The binder covers a patch of chitooligosaccharide deacetylase where two helices end, loops turn and a short strand lies exposed. Charged side chains and accessible backbone dominate this surface, with a few hydrophobic spots between them.

Target sequence: MDSTRSPMNARERVPFTAPHERPKLTLPGNARVAVWTILNIEVWEPDAAMPRTVLPPPMGQPLLPDIPNWAWHEYGMRQGFWRFMDVLTSRDLKATLALNGRCCEVYPQACAAARDAGFEFMGHGFVQRPMHKVEDQAAAIKATMAAIAEFTGKPPRGWESPGLTETAETADLLAEAGIEYVADWVLDDQPLDIKTRSGRLVSVPYTVEVNDVLMSAVEKKPSDEILRRGRDQFDRLYKEGETGPKIMAISIHPYLTGAPHRIRYLEELYDYILGHEDVVMWTGEQILDWYRGQVPAAR

Starting minibinder, 70 residues: METRLERFRRLLRVWFEARSAGRPAGAGLTEEERRELAEFMRAQNEDPSLPDWKEARRILAEVFREFPSR

A model of the two together, with the target as the first chain:
């Protein structure tokens, strides 16, 4: 029994390596970039504080219930999600859902549509609550995995914490629960192993700046920012991918990029990417399987 | 007789021409042709181990460049 008194810190889990020290990887067919779509499916309780606001609270104080901001999020699940389904399925693309376990109960029709389209289900907490605020993380992880397994017939292999939040123990708890990859650790343009106290855990890189919460809700950029930034990100990774493959994640939320004034820029981004020859469009578990096929587990 | 790749190009173009004209995507395709096109598309998006993947990707990329979204 390891007598370690405290969890590893982040630097211990992912010791620095320079690019020349990284494993040499190749994508099948000598593809340059694997593009990974993360479709965030989140549940927000009507009486809880809203994390994103379209209308700032009157007089600067949060008011509960926050109906206008709740209704804005709910519009995403009622309309934006279905626009995403059309954009993705009309191009025969699969996404990875990052979904709260409770979504299987609250939005079963949306979850069924994604399941029937062959999308991967990745856990995103049972409800949208930072891991630091979850009283019992191990129980919440298990409940999330169980809800997804009941709905899809298999447990999730991946995890993305709400808000990318992790406590010092979260990585260990994820690996112990049987999670195989996590999206919380931006770090790099290729996957890498994250040390845990037991079990292998892979970081599948999350392109945090190609995330519509960051672009549209935090930075408040114009409606076309996902296209402009997405093309610039893709172009550079595609060029660099000549000498070593790159992962590009595109993270979208129904209430943001699913809005009528934004959706066409996502369509244009995918058409731009699909106009390139050396690209694969993979889910997180496909990226994981590829990486583990080339990089054996650390000793 | 139409090769597999010639058929892929033809079905893909019918789909995009309809979309560009503001018609329902897949107008002019039978239900079976729509399923066949979807299978081609998924293979080219996901499975670079296929023997003709490079040439099929080239076809796909050409058509997407010809019919970009607006």
């Amino acid at each position: 029994m390891d007598s370690t008194r405290s969890p590893m810190n982040a630097r211990e889990r992912v010791p620095f390596t320079a690019p020349h020290e990284r494993p040499k990887l190749t994508l099948p067919g000598n593809a340059r970039v694997a593009v990974w779509t993360i479709l965030n499916i989140e549940v927000w309780e009507p009486d809880a504080a809203m994390p994103r606001t379209v209308l700032p609270p009157p007089m600067g104080q949060p008011l509960l219930p926050d109906i206008p901001n709740w209704a804005w999020h709910e519009y995403g699940m009622r309309q934006g999600f279905w626009r995403f389904m059309d954009v993705l399925t009309s191009r025969d693309l699969k996404a990875t859902l990052a979904l709260n376990g409770r979504c299987c109960e609250v939005y079963p029709q949306a979850c069924a549509a994604a399941r029937d389209a062959g999308f991967e289900f990745m856990g995103h907490g049972f409800v949208q609550r930072p891991m630091h605020k979850v009283e019992d993380q191990a129980a919440a992880i298990k409940a999330t995995m169980a809800a997804i397994a009941e709905f899809t017939g298999k447990p999730p292999r991946g995890w993305e914490s709400p808000g990318l939040t992790e406590t010092a123990e979260t990585a260990d708890l994820l690996a112990e629960a049987g999670i195989e990859y996590v999206a919380d650790w931006v770090l790099d343009d290729q996957p890498l192993d994250i040390k845990t106290r037991s079990g292998r855990l892979v970081s599948v890189p999350y392109t945090v700046e190609v995330n519509d919460v960051l672009m549209s809700a935090v930075e408040k950029k114009p409606s076309d920012e996902i296209l402009r930034r997405g093309r610039d990100q893709f172009d550079r990774l595609y060029k660099e991918g000549e000498t070593g493959p790159k992962i590009m994640a595109i993270s979208i939320h129904p209430y943001l990029t699913g809005a009528p004034h934004r959706i066409r820029y996502l369509e244009e981004l995918y058409d731009y990417i699909l106009g390139h020859e050396d690209v694969v469009m993979w889910t997180g578990e496909q990226i994981l399987d590829w990486y583990r096929g080339q990089v054996p587990a650390a000793r | 007789m139409e090769t597999r790749l010639e058929r892929f190009r033809r079905l893909l173009r019918v789909w995009f021409e309809a979309r560009s004209a503001g018609r329902p995507a897949g107008a002019g395709l039978t239900e079976e042709e729509r399923r066949e096109l979807a299978e081609f598309m998924r293979a080219q998006n996901e499975d670079p181990s296929l023997p003709d993947w490079k040439e099929a990707r080239r076809i796909l990329a050409e058509v997407f460049r010809e019919f970009p979204s607006r």

The binder's second helix meets the target around D92, K94 and M281, while its third follows the target from D271 to D278. Every structure here is computed, and every binding outcome is inferred from those structures rather than measured.

## Candidate 1: A38 and E46

Against the starting design, the pair A38->L and E46->R likely loses on binding by a wide margin. Binder A38 only grazes target D92, but E46 makes a salt bridge to target K94 and hydrogen bonds to W282 and Q286. The mutant cannot be placed reliably. Putting a positive arginine beside the target's lysine is a plausible cause.

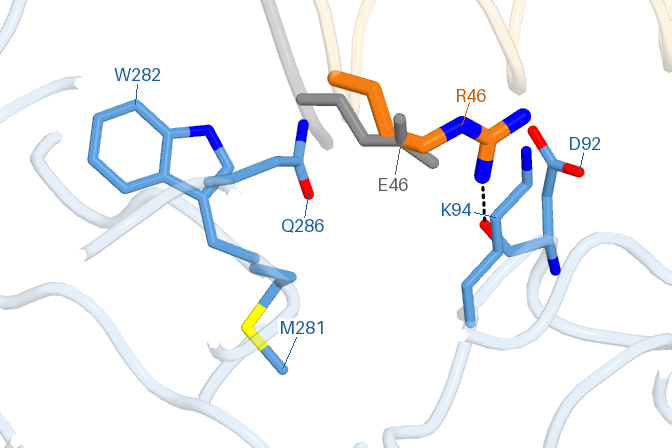
E46->R near target K94, W282 and Q286, with the old side chain gray, the new one orange and target residues blue. In every panel, a dashed line is a polar contact in that particular model; some don't hold up in repeat predictions, and the text doesn't count them.

## Candidate 2: M41, E46 and K54

Once M41->L, E46->G and K54->R are introduced, the design is predicted to become a much weaker binder. Originally, M41 rests on target D92, and K54 links target G29 and D278. No dependable pose emerges afterward. Leucine and arginine preserve the general chemistry, so suspicion falls on glycine, which cannot pair with target K94.

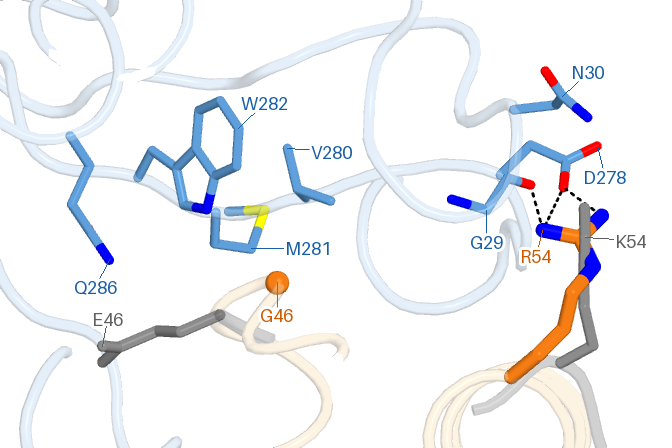
E46->G and K54->R, with target G29, D278, W282 and Q286.

## Candidate 3: N45 and E46

With N45->L and E46->R, the modelled interaction weakens sharply. Binder N45 normally hydrogen bonds to the backbone of target R91 and D92 while nestling against L93 and M281. Leucine's side chain cannot make those bonds, and the charge reversal next door may compound the loss, though the new arrangement is uncertain.

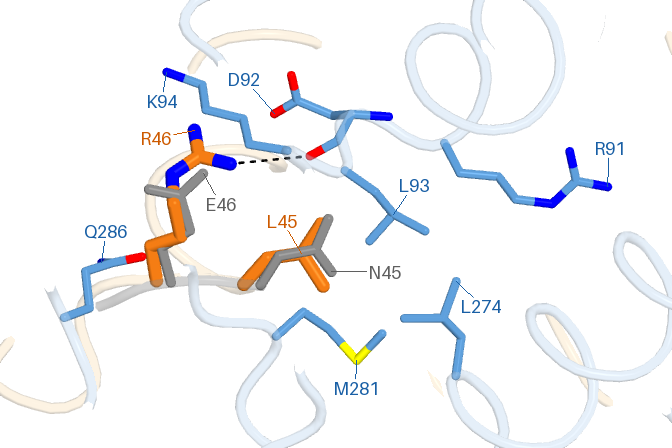
N45->L and E46->R, with target R91, D92, K94 and M281.

## Candidate 4: A61 and R70

Should A61->R and R70->L be made, recognition of the target is expected to deteriorate badly. Little A61 sits against the target's G275 to E277 turn, whereas the binder's terminal R70 just brushes target R264 and E268. Arginine may be too large for position 61, but there is no trustworthy pose to confirm it.

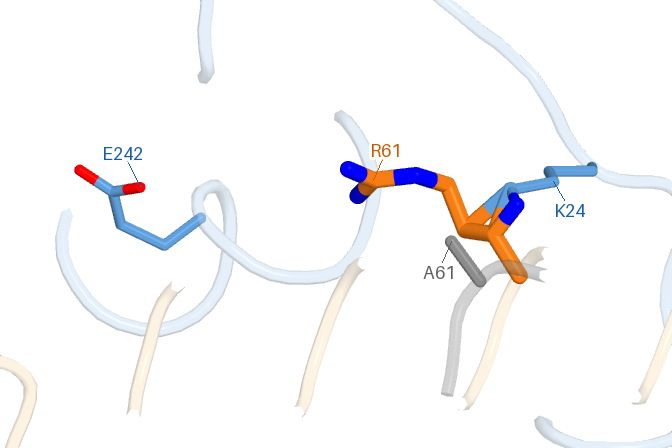
A61->R, with the old binder laid onto the new pose and target K24 and E242 drawn.

## Candidate 5: N45 and R58

The complex bearing N45->F and R58->S is likely far looser than the starting one. Phenylalanine removes the amide that holds the backbone of target R91 and D92, and serine cannot reproduce the salt bridge from binder R58 to target E277. Either loss could explain why the binder finds no convincing position.

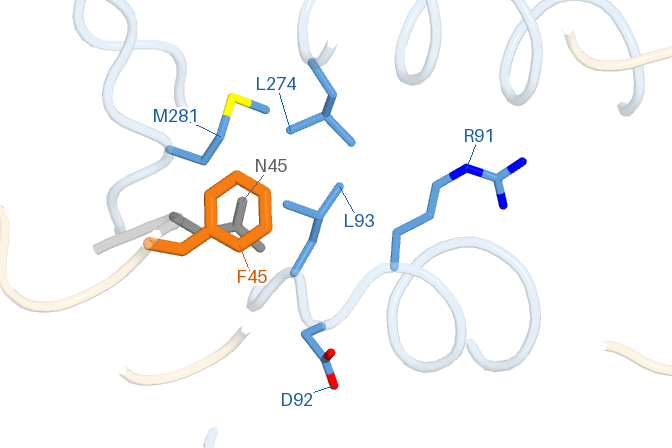
N45->F, with target R91, D92, L93 and M281.

## Candidate 6: E46 and F64

Against the best design so far, still the original, E46->D with F64->W likely loses heavily on binding. Tryptophan keeps contact with target D271 and L274, reaches R91 and adds a hydrogen bond to D271. Aspartate retains its links to target K94 and Q286 but loses the backbone bond to W282.

Binder N45 also lets go of target R91, D92 and L93, while gaining a bond to M281. Perhaps the shorter acid or the bigger ring shifts the second helix, costing more than the added contacts repay.

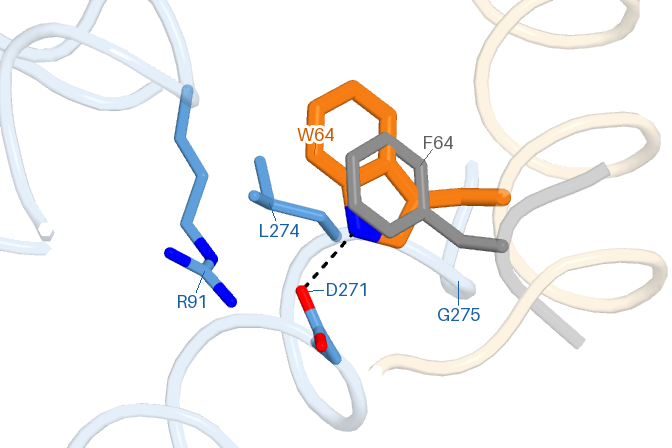
F64->W, with target R91, D271 and L274.

## Candidate 7: W15, R19 and R65

Once W15->T, R19->D and R65->N are introduced, predicted binding becomes much weaker, with no settled pose. Beforehand, W15 leans on target S90, R19 pairs with target D271, and R65 bonds to the backbone of target G275. All three replacements are shorter, and the new aspartate may also repel D271.

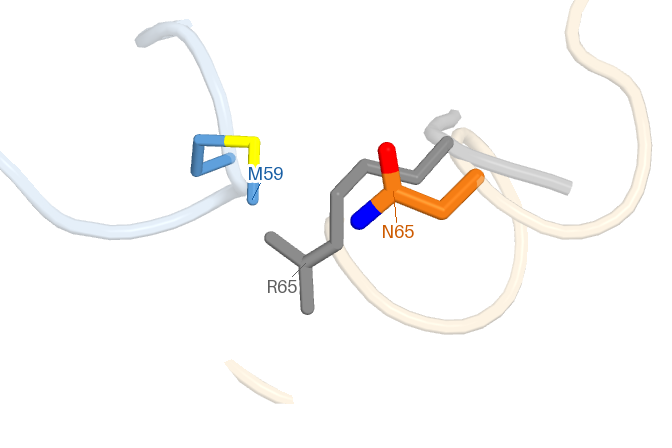
R65->N, with the old binder laid onto the new pose and target M59 drawn.

## Candidate 8: R57 and R58

With R57->K and R58->N, the computed interaction weakens greatly. Binder R57 hydrogen bonds to the backbone of target L274, H276 and E277, while R58 pairs with the E277 side chain. The new contacts are unclear. Lysine keeps the charge but lacks arginine's fan of hydrogen bond donors, and asparagine is neutral, so both mutations may contribute.

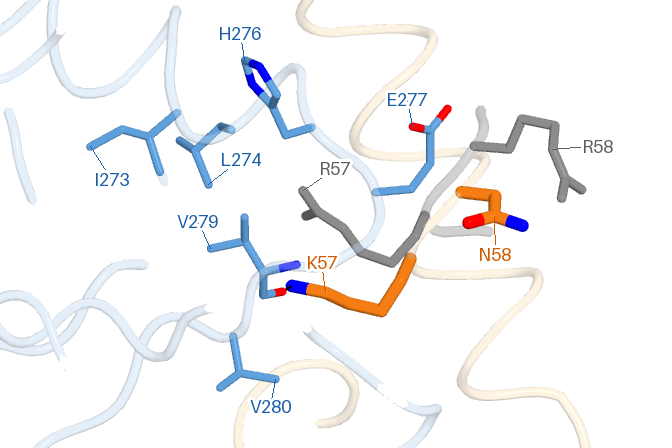
R57->K and R58->N, with target L274, H276 and E277.

## Candidate 9: N45, E46 and S69

Should N45->L, E46->R and S69->D be made, predicted recognition deteriorates severely. This repeats candidate 3 and adds an acid in the binder's tail, where S69 hydrogen bonds to target D271. Again no reliable pose appears, and facing one aspartate with another seems unlikely to help.

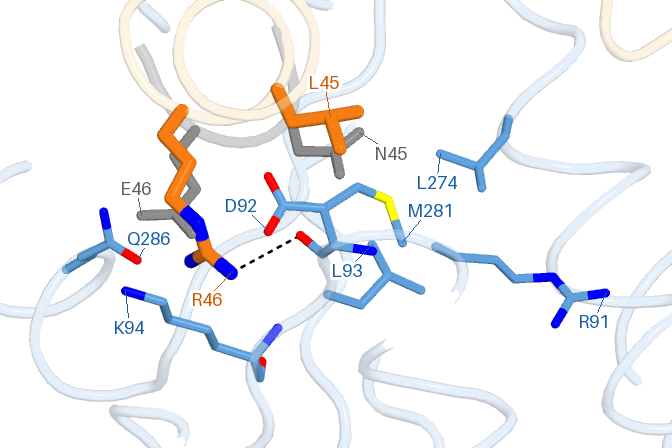
N45->L and E46->R, with target D92, K94, M281 and Q286.

## Candidate 10: A38, V63 and F64

The complex bearing A38->S, V63->A and F64->Y is likely tighter than the starting one. Serine turns a glancing contact with target D92 into a hydrogen bond. Tyrosine preserves the ring's packing against target D271 and L274, and binder position 63 has no steady partner before or after.

The new bond may explain the gain, which comes despite binder R57 losing its bond to the backbone of target E277, but no mutation is tested alone. All three carry forward into the best design so far.

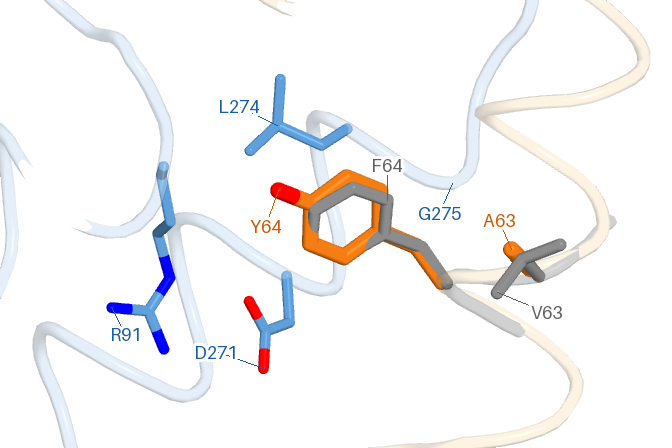
F64->Y and V63->A, with target R91, D271 and L274.

## Candidate 11: E46, W53 and Y64

Against this updated design, the combination of E46->G, W53->H and Y64->Q likely loses on binding. Glycine keeps the backbone bond to target W282 but gives up K94 and Q286. Histidine trades target G29 for E277 and D278, while glutamine bonds to target D271 and leaves L274. The new polar contacts apparently cannot replace the salt bridge and aromatic packing.

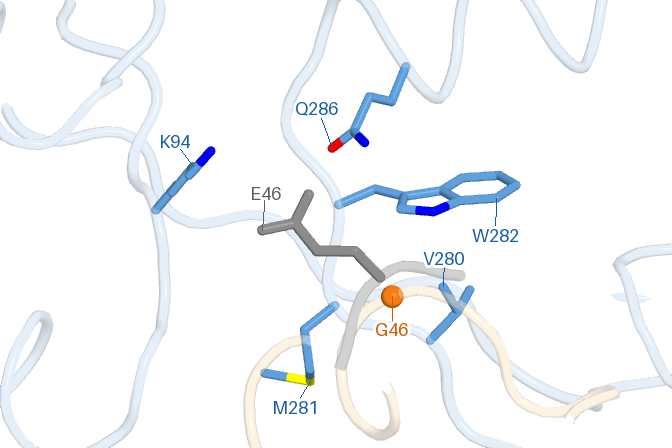
E46->G, with target K94, W282 and Q286.

## Candidate 12: S38, E46 and K54

Once S38->A, E46->Q and K54->R are introduced, the design is expected to bind more weakly. Arginine keeps lysine's links to target G29 and D278. Alanine, however, drops the hydrogen bond to target D92, and glutamine bonds to the backbone of target M281 instead of engaging K94 and Q286. This suggests that the hydroxyl at 38, the charge at 46, or both are useful.

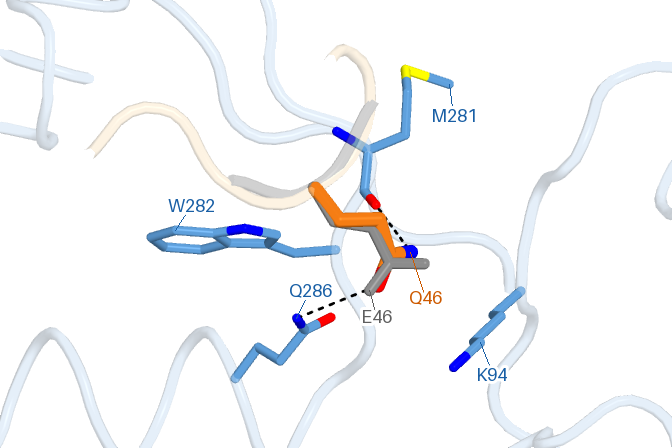
E46->Q, with target K94, M281 and Q286.

## Candidate 13: N45, W53 and S69

With N45->D, W53->F and S69->T, the modelled interaction weakens markedly. Phenylalanine adds contact with target P28, and threonine with target R91 and E267. Yet residue 45 loses its hydrogen bonds, and binder E46 separates from target K94 and W282. Unlike asparagine, aspartate has no side-chain donor for backbone carbonyls, which may unseat both neighbors.

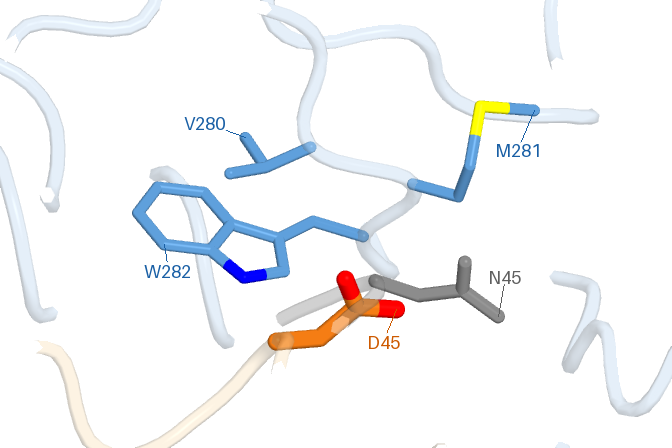
N45->D, with the old binder laid onto the new pose and target V280, M281 and W282 drawn.

## Candidate 14: R57 and R65

Should R57->E and R65->M be made, recognition is predicted to deteriorate steeply, leaving no credible pose. Both arginines bond to target backbone, R57 at L274 and H276, and R65 at G275. A target helix ends here, and its exposed carbonyls probably suit positive donors better than an acid or a hydrophobic chain.

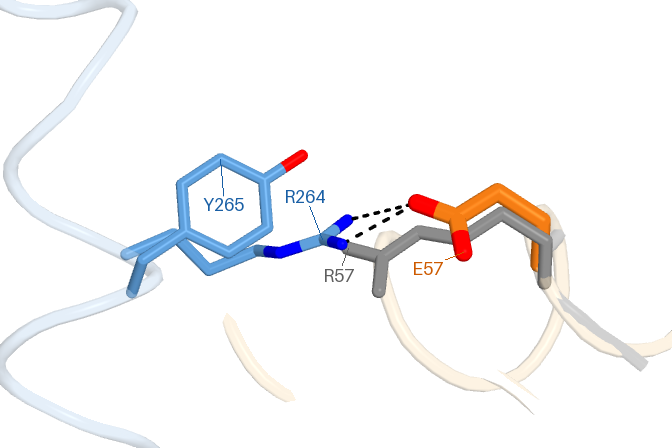
R57->E, with the old binder laid onto the new pose and target R264 and Y265 drawn.

## Candidate 15: F16 and Q44

The complex bearing F16->L and Q44->V is likely tighter than with the best design so far. Binder F16 has no steady target contact, Q44 only skims target V279, and neither replacement touches the target consistently.

Elsewhere, binder R42 settles against target D92 and away from the like-charged K94, W53 gains contact with target V280, and R57 swaps a backbone bond from target L274 to E277. Direct contacts do not explain the gain, which may reflect a small shift in the helices. Both mutations are kept.

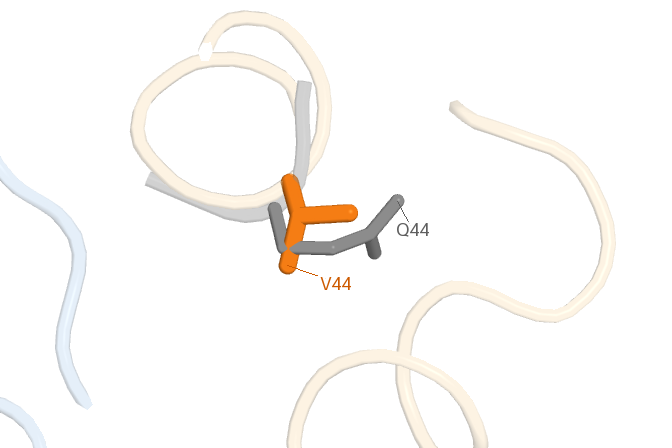
Q44->V, with no target residue close enough to draw.

## What this target wants

The best design overall is candidate 15, which carries F16->L, A38->S, Q44->V, V63->A and F64->Y and is predicted to bind far better than the start.

Final sequence: METRLERFRRLLRVWLEARSAGRPAGAGLTEEERRELSEFMRAVNEDPSLPDWKEARRILAEAYREFPSR

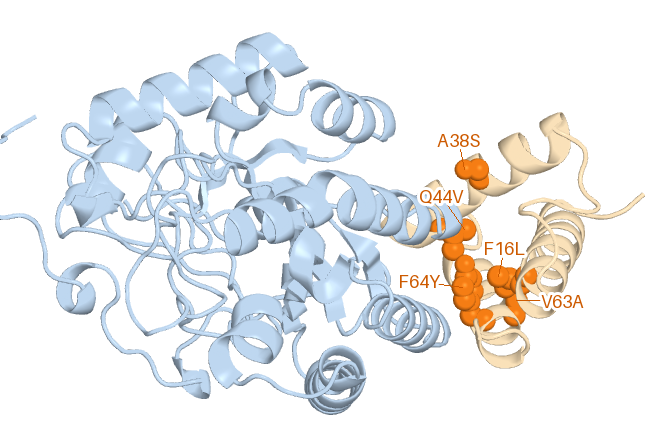
The whole final complex, with the target pale blue, the binder pale orange and side chains that differ from the start as orange spheres.

Because mutations always come in groups, preferences at single positions are inferences. On the binder's second helix, the predictions favor an amide at 45 for the backbone of target R91 and D92, glutamate at 46 for target K94 and Q286, and probably a small hydroxyl at 38 for target D92.

On the third helix, they favor arginines at 57 and 65 for exposed backbone, positive charges at 54 and 58 near target D278 and E277, and a small residue at 61. Aromatic rings supply packing, with W53 against target G29 and V280, and Y64 against target L274. Binder R19 and S69 hold target D271 at the edge.

The predictions argue against reversing these charges, replacing hydrogen bond donors with hydrophobic side chains, or crowding position 61. Even the conservative N45->D, E46->D and R57->K appear only in candidates with much weaker predicted binding. The favored designs keep this polar core intact and vary the residues around it.